The starting design is a 91-residue helical minibinder that lies across the β-sheet of its target, the iron-sulfur cluster assembly protein CyaY from Pseudomonadota. All structures and binding outcomes here are computed, reflecting the predicted quality of the interface, and none has been tested by experiment.

Target sequence: MTDTEFQAVVDATLVQVEEYIESLVDTLDLDADSMRSGNVLTLDFEDKGKMILNSQVANHELWLAAKSGGFHYQYANGEWLETRSKTPFKTHFVELLRGQLGRDCPSF

Starting design: SEEYEYMLRVLAKLLNEIDTELVFDLQIMGIRAEAAGEPNVEGVVQDLIEYAKEKLEEAETELEVAQAKEVIRVLREAKVEVRRRARRRHQ

Helix 2 of the binder supplies most of the interface. Its F24 rests against target W63, L64, A65, G70 and H72, and I28 and I31 extend this nonpolar surface around target A65. Binder Q27 hydrogen-bonds to target N54, binder R32 to the backbone of target K67 and S68, and binder T20, in the loop before helix 2, to target Q56. Target K50 forms salt bridges with binder E5 in helix 1 and E34 in helix 2. Each variant mutates the binder and is compared with the baseline, the best design up to that point.

E5L, in helix 1, is predicted to weaken binding. Leucine cannot keep the glutamate's salt bridge with target K50, and the variant has no reliable placement on the target. The lost pairing may matter in this particular background, but without a dependable structure it cannot be separated from other effects of the leucine. The starting design remains the baseline.

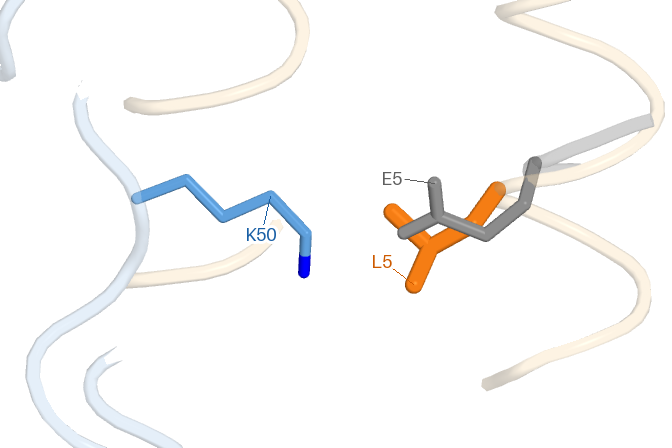
Close-up of E5L with target K50, showing the old side chain in gray, the new one in orange and the target in blue. Only one of the repeated predictions is pictured each time, with dashes for its possible hydrogen bonds; the description keeps to bonds found in a majority of the models.

M29R, in helix 2, gives a large predicted gain in affinity. Neither methionine nor arginine makes a persistent contact with the target, so direct contacts do not explain the result. Elsewhere, binder L8 now lies against target K50 and binder L15 against target N54, while binder E5 comes near the like-charged target D44. One possibility is that the mutation alters how the helices settle together, bringing helix 1 closer to the sheet. M29R is carried forward.

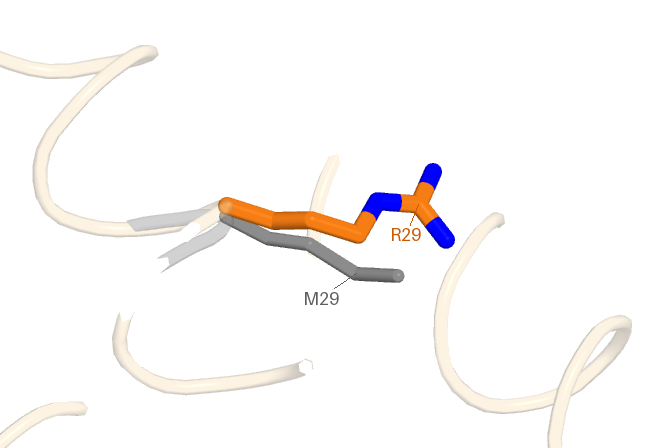
Close-up of M29R, with no target residue near enough to be drawn.

With A12L, in helix 1, predicted affinity decreases sharply. The alanine sits against target V40, whereas the leucine variant cannot be positioned with confidence. A methyl group lets a helix approach a sheet closely, and a larger side chain probably disturbs that fit. Alanine is retained.

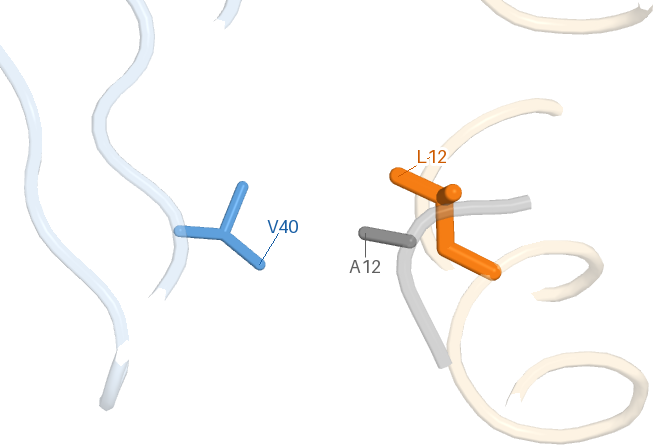
Close-up of A12L with target V40.

R32T, in helix 2, produces a large predicted loss of affinity. Arginine lies along target K67 and hydrogen-bonds to the backbone of K67 and S68, while threonine only grazes K67. The salt bridge from binder E5 to target K50 also disappears, as do the hydrogen bond from binder Q27 to target N54 and the contact of binder I31 with K67. The short, branched threonine appears unable to reach the backbone of this target loop, and losing that hold may loosen the wider interface. The baseline keeps R32.

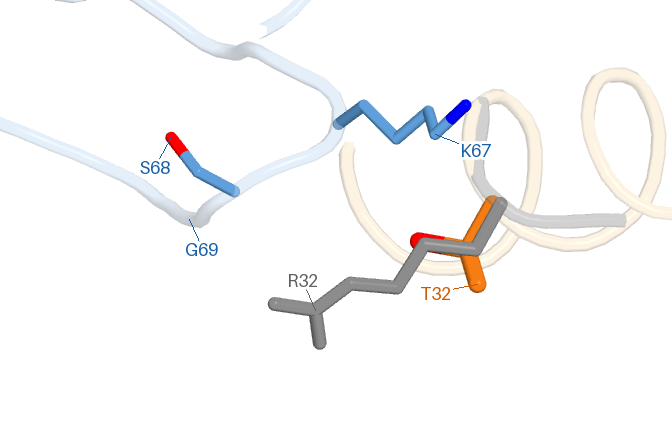
Close-up of R32T with target K67, S68 and G69.

F24V, in helix 2, is predicted to weaken binding greatly. Phenylalanine covers the target patch formed by W63, L64, A65, G70 and H72, and with valine no trustworthy binding arrangement emerges. Small residues such as alanine and glycine leave room on a sheet for a ring to settle. Valine is also hydrophobic, but is probably too short to fill that space, and the mutation is not kept.

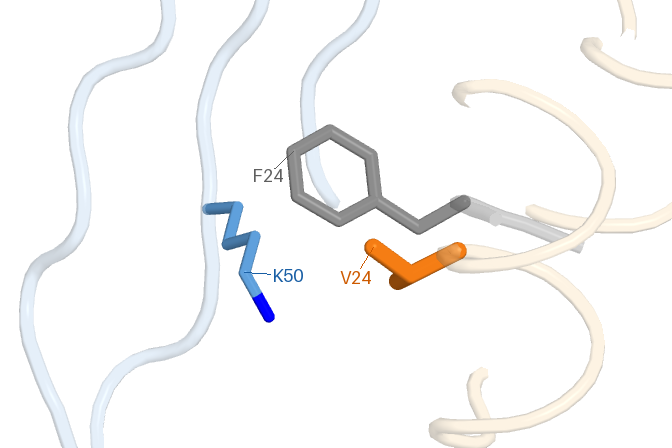
Close-up of F24V with target K50, the old binder superimposed on the new pose.

Predicted affinity falls steeply with Q27H, a turn farther along helix 2. Glutamine hydrogen-bonds to target N54, and the position of the histidine variant on the target is uncertain. Histidine can also donate and accept hydrogen bonds, but its rigid ring places those groups differently from a flexible amide. The site therefore seems to depend on reach and shape as well as polarity. Q27 stays.

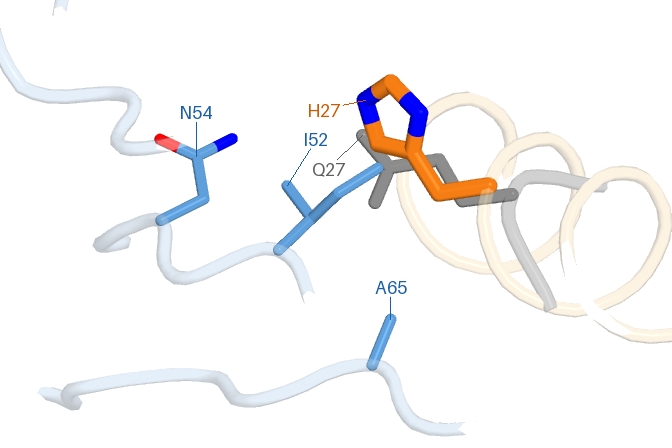
Close-up of Q27H with target I52, N54 and A65.

D19Q, in the loop between helices 1 and 2, is predicted to strengthen binding substantially. Aspartate has no lasting contact with the target, whereas glutamine rests on target Q56 and hydrogen-bonds to the backbone of target A58. Glutamine is longer by a methylene group and can donate a hydrogen bond, which plausibly lets the loop engage this edge of the site. Binder R32 loses its bond to the backbone of target S68, a cost that appears to be outweighed. D19Q joins M29R in the baseline.

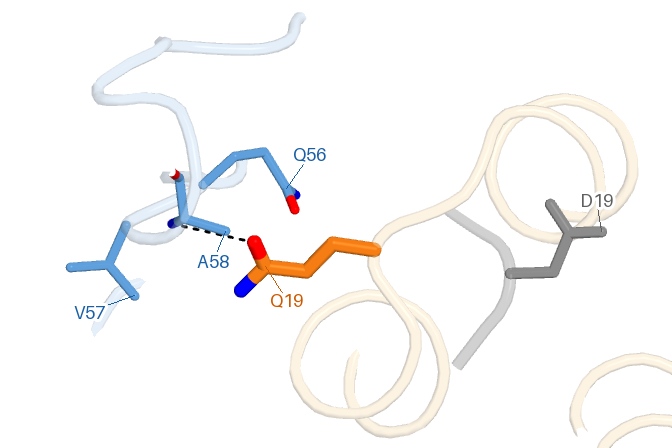
Close-up of D19Q with target Q56, V57 and A58, the old binder superimposed on the new pose.

With L15A, in helix 1, predicted affinity increases. Leucine contacts target N54 and W63, while alanine only brushes target V40 and N54. The neighboring binder N16, however, gains hydrogen bonds to the backbone of target S37 and N39, and binder E21 comes to rest against W63. Contacts of binder Q27 with target A65 and of binder I28 with target G70 are lost. Removing bulk may let the end of helix 1 settle where N16 can reach the target, so a side chain that makes contacts can still be in the way. L15A is carried forward with M29R and D19Q.

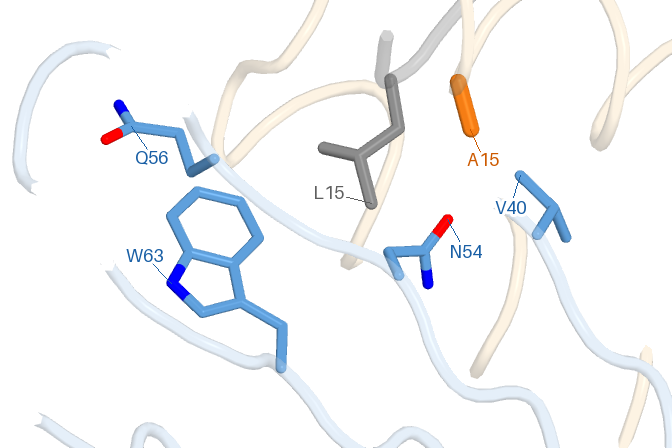
Close-up of L15A with target V40, N54, Q56 and W63.

Q19W, in the binder loop, brings a large predicted loss in binding strength. In the current baseline, the glutamine lies against target Q56 and hydrogen-bonds to the backbone of target V57. Tryptophan keeps a main-chain hydrogen bond to Q56 and spreads over target N54, Q56 and W63, but the bond to V57 is gone, along with that between binder E21 and target H72. Broader packing apparently does not make up for these polar interactions. Q19 is retained.

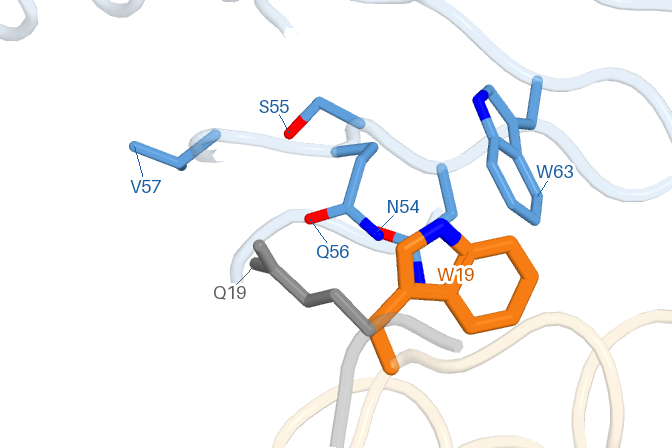
Close-up of Q19W with target N54, S55, Q56, V57 and W63.

For F24Y, in helix 2, predicted affinity decreases markedly. Tyrosine touches the same target residues as phenylalanine and adds hydrogen bonds to the backbone of target L64 and F71, so the contacts alone do not account for the loss. Burying a hydroxyl requires stripping away its water, and the extra atom may also strain a snug fit. Taken with F24V, the result suggests a site suited to a nonpolar ring of phenylalanine's size. The baseline is unchanged.

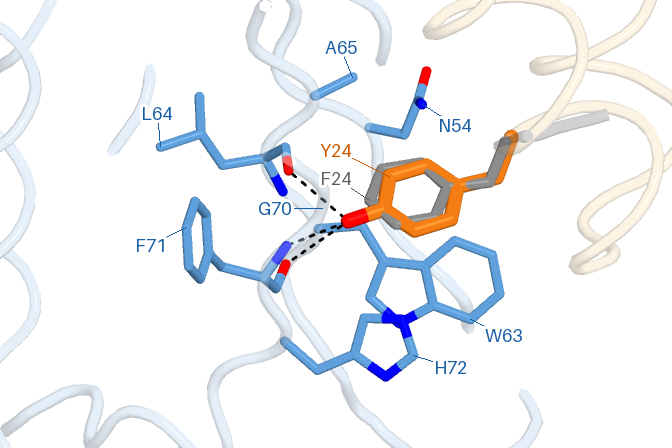
Close-up of F24Y with target N54, W63, L64, A65, G70, F71 and H72.

R32Q, in helix 2, leaves predicted affinity about the same. Like arginine in this baseline, glutamine lies against target K67 and hydrogen-bonds to its backbone. A positive charge thus seems dispensable here. What arginine and glutamine share, and threonine lacks, is a long, flexible side chain ending in a hydrogen-bond donor. With no gain from the exchange, R32 stays.

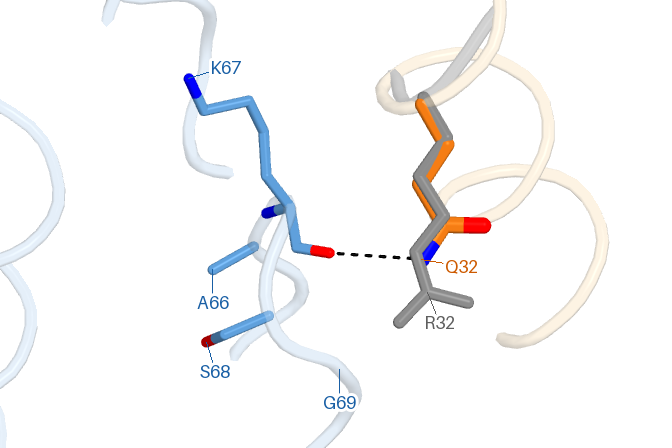
Close-up of R32Q with target A66, K67, S68 and G69.

E5D, in helix 1, has no appreciable effect on predicted binding. Aspartate preserves both the salt bridge with target K50 and the proximity to the negatively charged target D44, while binder A35 loses its contact with target K67. The shorter acid presumably experiences a similar balance of attraction and repulsion. The mutation is not adopted.

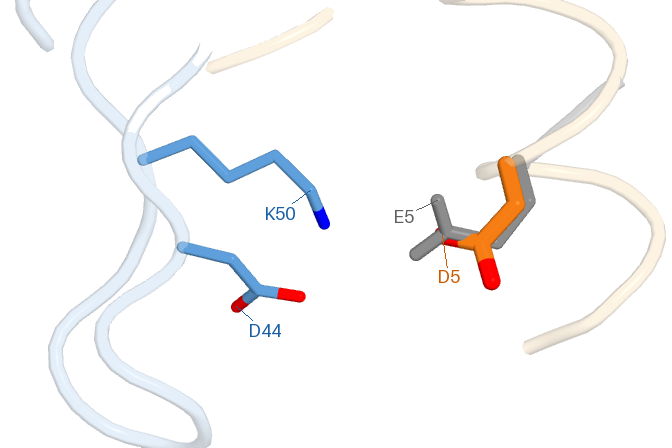
Close-up of E5D with target D44 and K50.

Predicted affinity holds steady with E21Q, at the start of helix 2. Glutamine keeps the hydrogen bond to target H72 but gives up the glutamate's contact with target W63. A neutral amide seems to serve the histidine about as well as a carboxylate, suggesting that neither the charge nor that packing contributes much. The baseline retains E21.

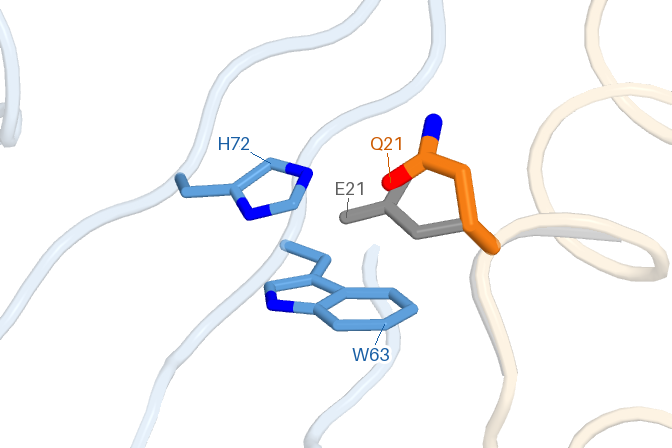
Close-up of E21Q with target W63 and H72.

E5Y, in helix 1, is essentially neutral for predicted affinity. Tyrosine forfeits the salt bridge with target K50, removes the like-charge pairing with target D44, and lies against target M35 instead. These effects may roughly cancel, and the salt bridge is evidently not required in this baseline. E5L was made on the starting design, so its different outcome could reflect either the background or the side chain. E5 is kept.

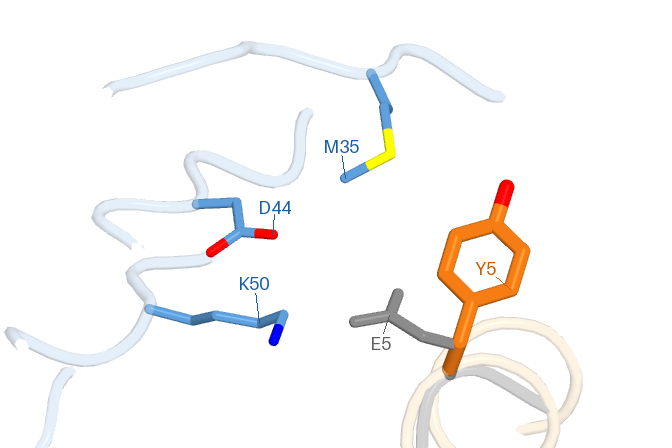
Close-up of E5Y with target M35, D44 and K50.

A12Y, also in helix 1, is predicted to weaken binding. The alanine's contact with target V40 gives way to contacts between the tyrosine and target T42 and I52. The ring finds another part of the sheet to lie on, which may explain why the penalty is milder than for leucine, although the baselines differ. Both results suggest that a small residue fits best opposite V40, and A12 remains.

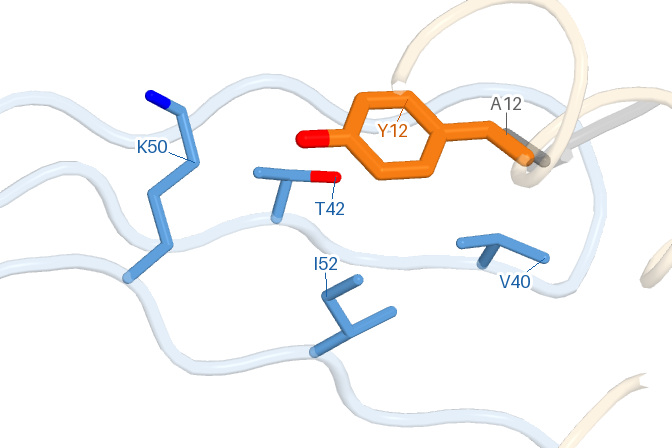
Close-up of A12Y with target V40, T42, K50 and I52.

Q19H, in the binder loop, results in a predicted loss of affinity. Histidine retains the packing and the main-chain hydrogen bond with target Q56 but lacks the glutamine's bond to the backbone of target V57. Tryptophan lacks that bond as well, supporting the inference that glutamine is favored because its amide reaches the target backbone. The mutation is not carried forward.

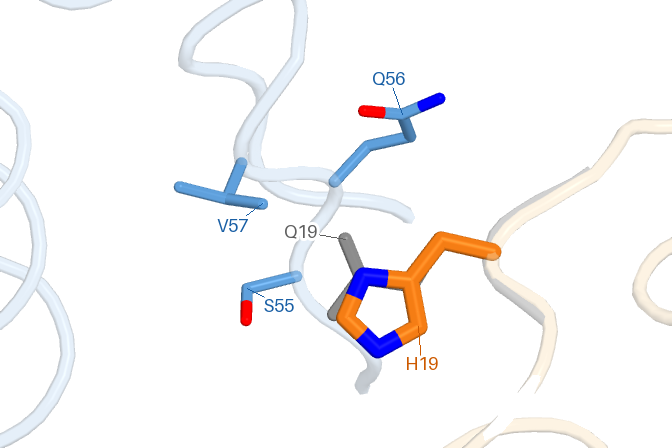
Close-up of Q19H with target S55, Q56 and V57.

The best design overall is L15A/D19Q/M29R, which has a confidently modelled interface and a large predicted gain in affinity over the start.

Final design: SEEYEYMLRVLAKLANEIQTELVFDLQIRGIRAEAAGEPNVEGVVQDLIEYAKEKLEEAETELEVAQAKEVIRVLREAKVEVRRRARRRHQ

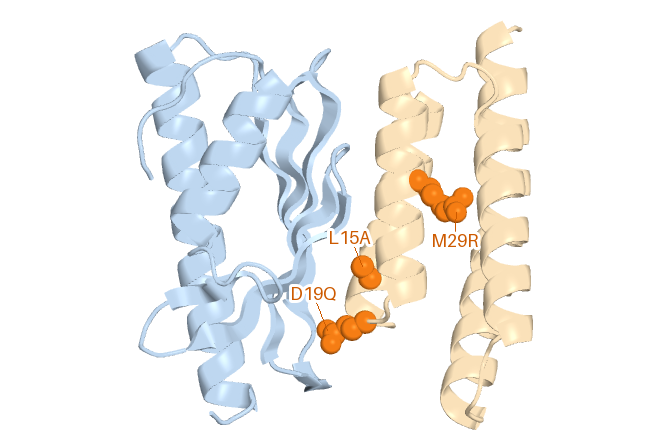
The whole final complex, with the target in pale blue, the binder in pale orange and the side chains of L15A/D19Q/M29R as orange spheres.

Against this face of CyaY, the predictions favor a helix with a nonpolar core: phenylalanine at binder position 24, between target W63 and H72, supported by I28 and I31 around target A65. Around that core they favor flexible hydrogen-bonding side chains, namely glutamine at 27 for target N54, glutamine at 19 for the target backbone just beyond Q56, and arginine or glutamine at 32 for the backbone of target K67. Helix 1 does best with alanine at 12 and 15, which seems to let binder N16 reach the backbone of target S37 and N39. The roles of binder N16, I28 and I31 rest on modelled contacts alone, and arginine at 29 is favored over methionine for reasons that appear indirect.

Binder positions 5 and 21 are more tolerant, accepting aspartate or tyrosine at 5 and glutamine at 21 in the final background. The predictions disfavor bulk at 12, the rings tried in place of glutamine at 19 and 27, a short side chain at 32, and either shrinking the phenylalanine at 24 or adding a hydroxyl to it.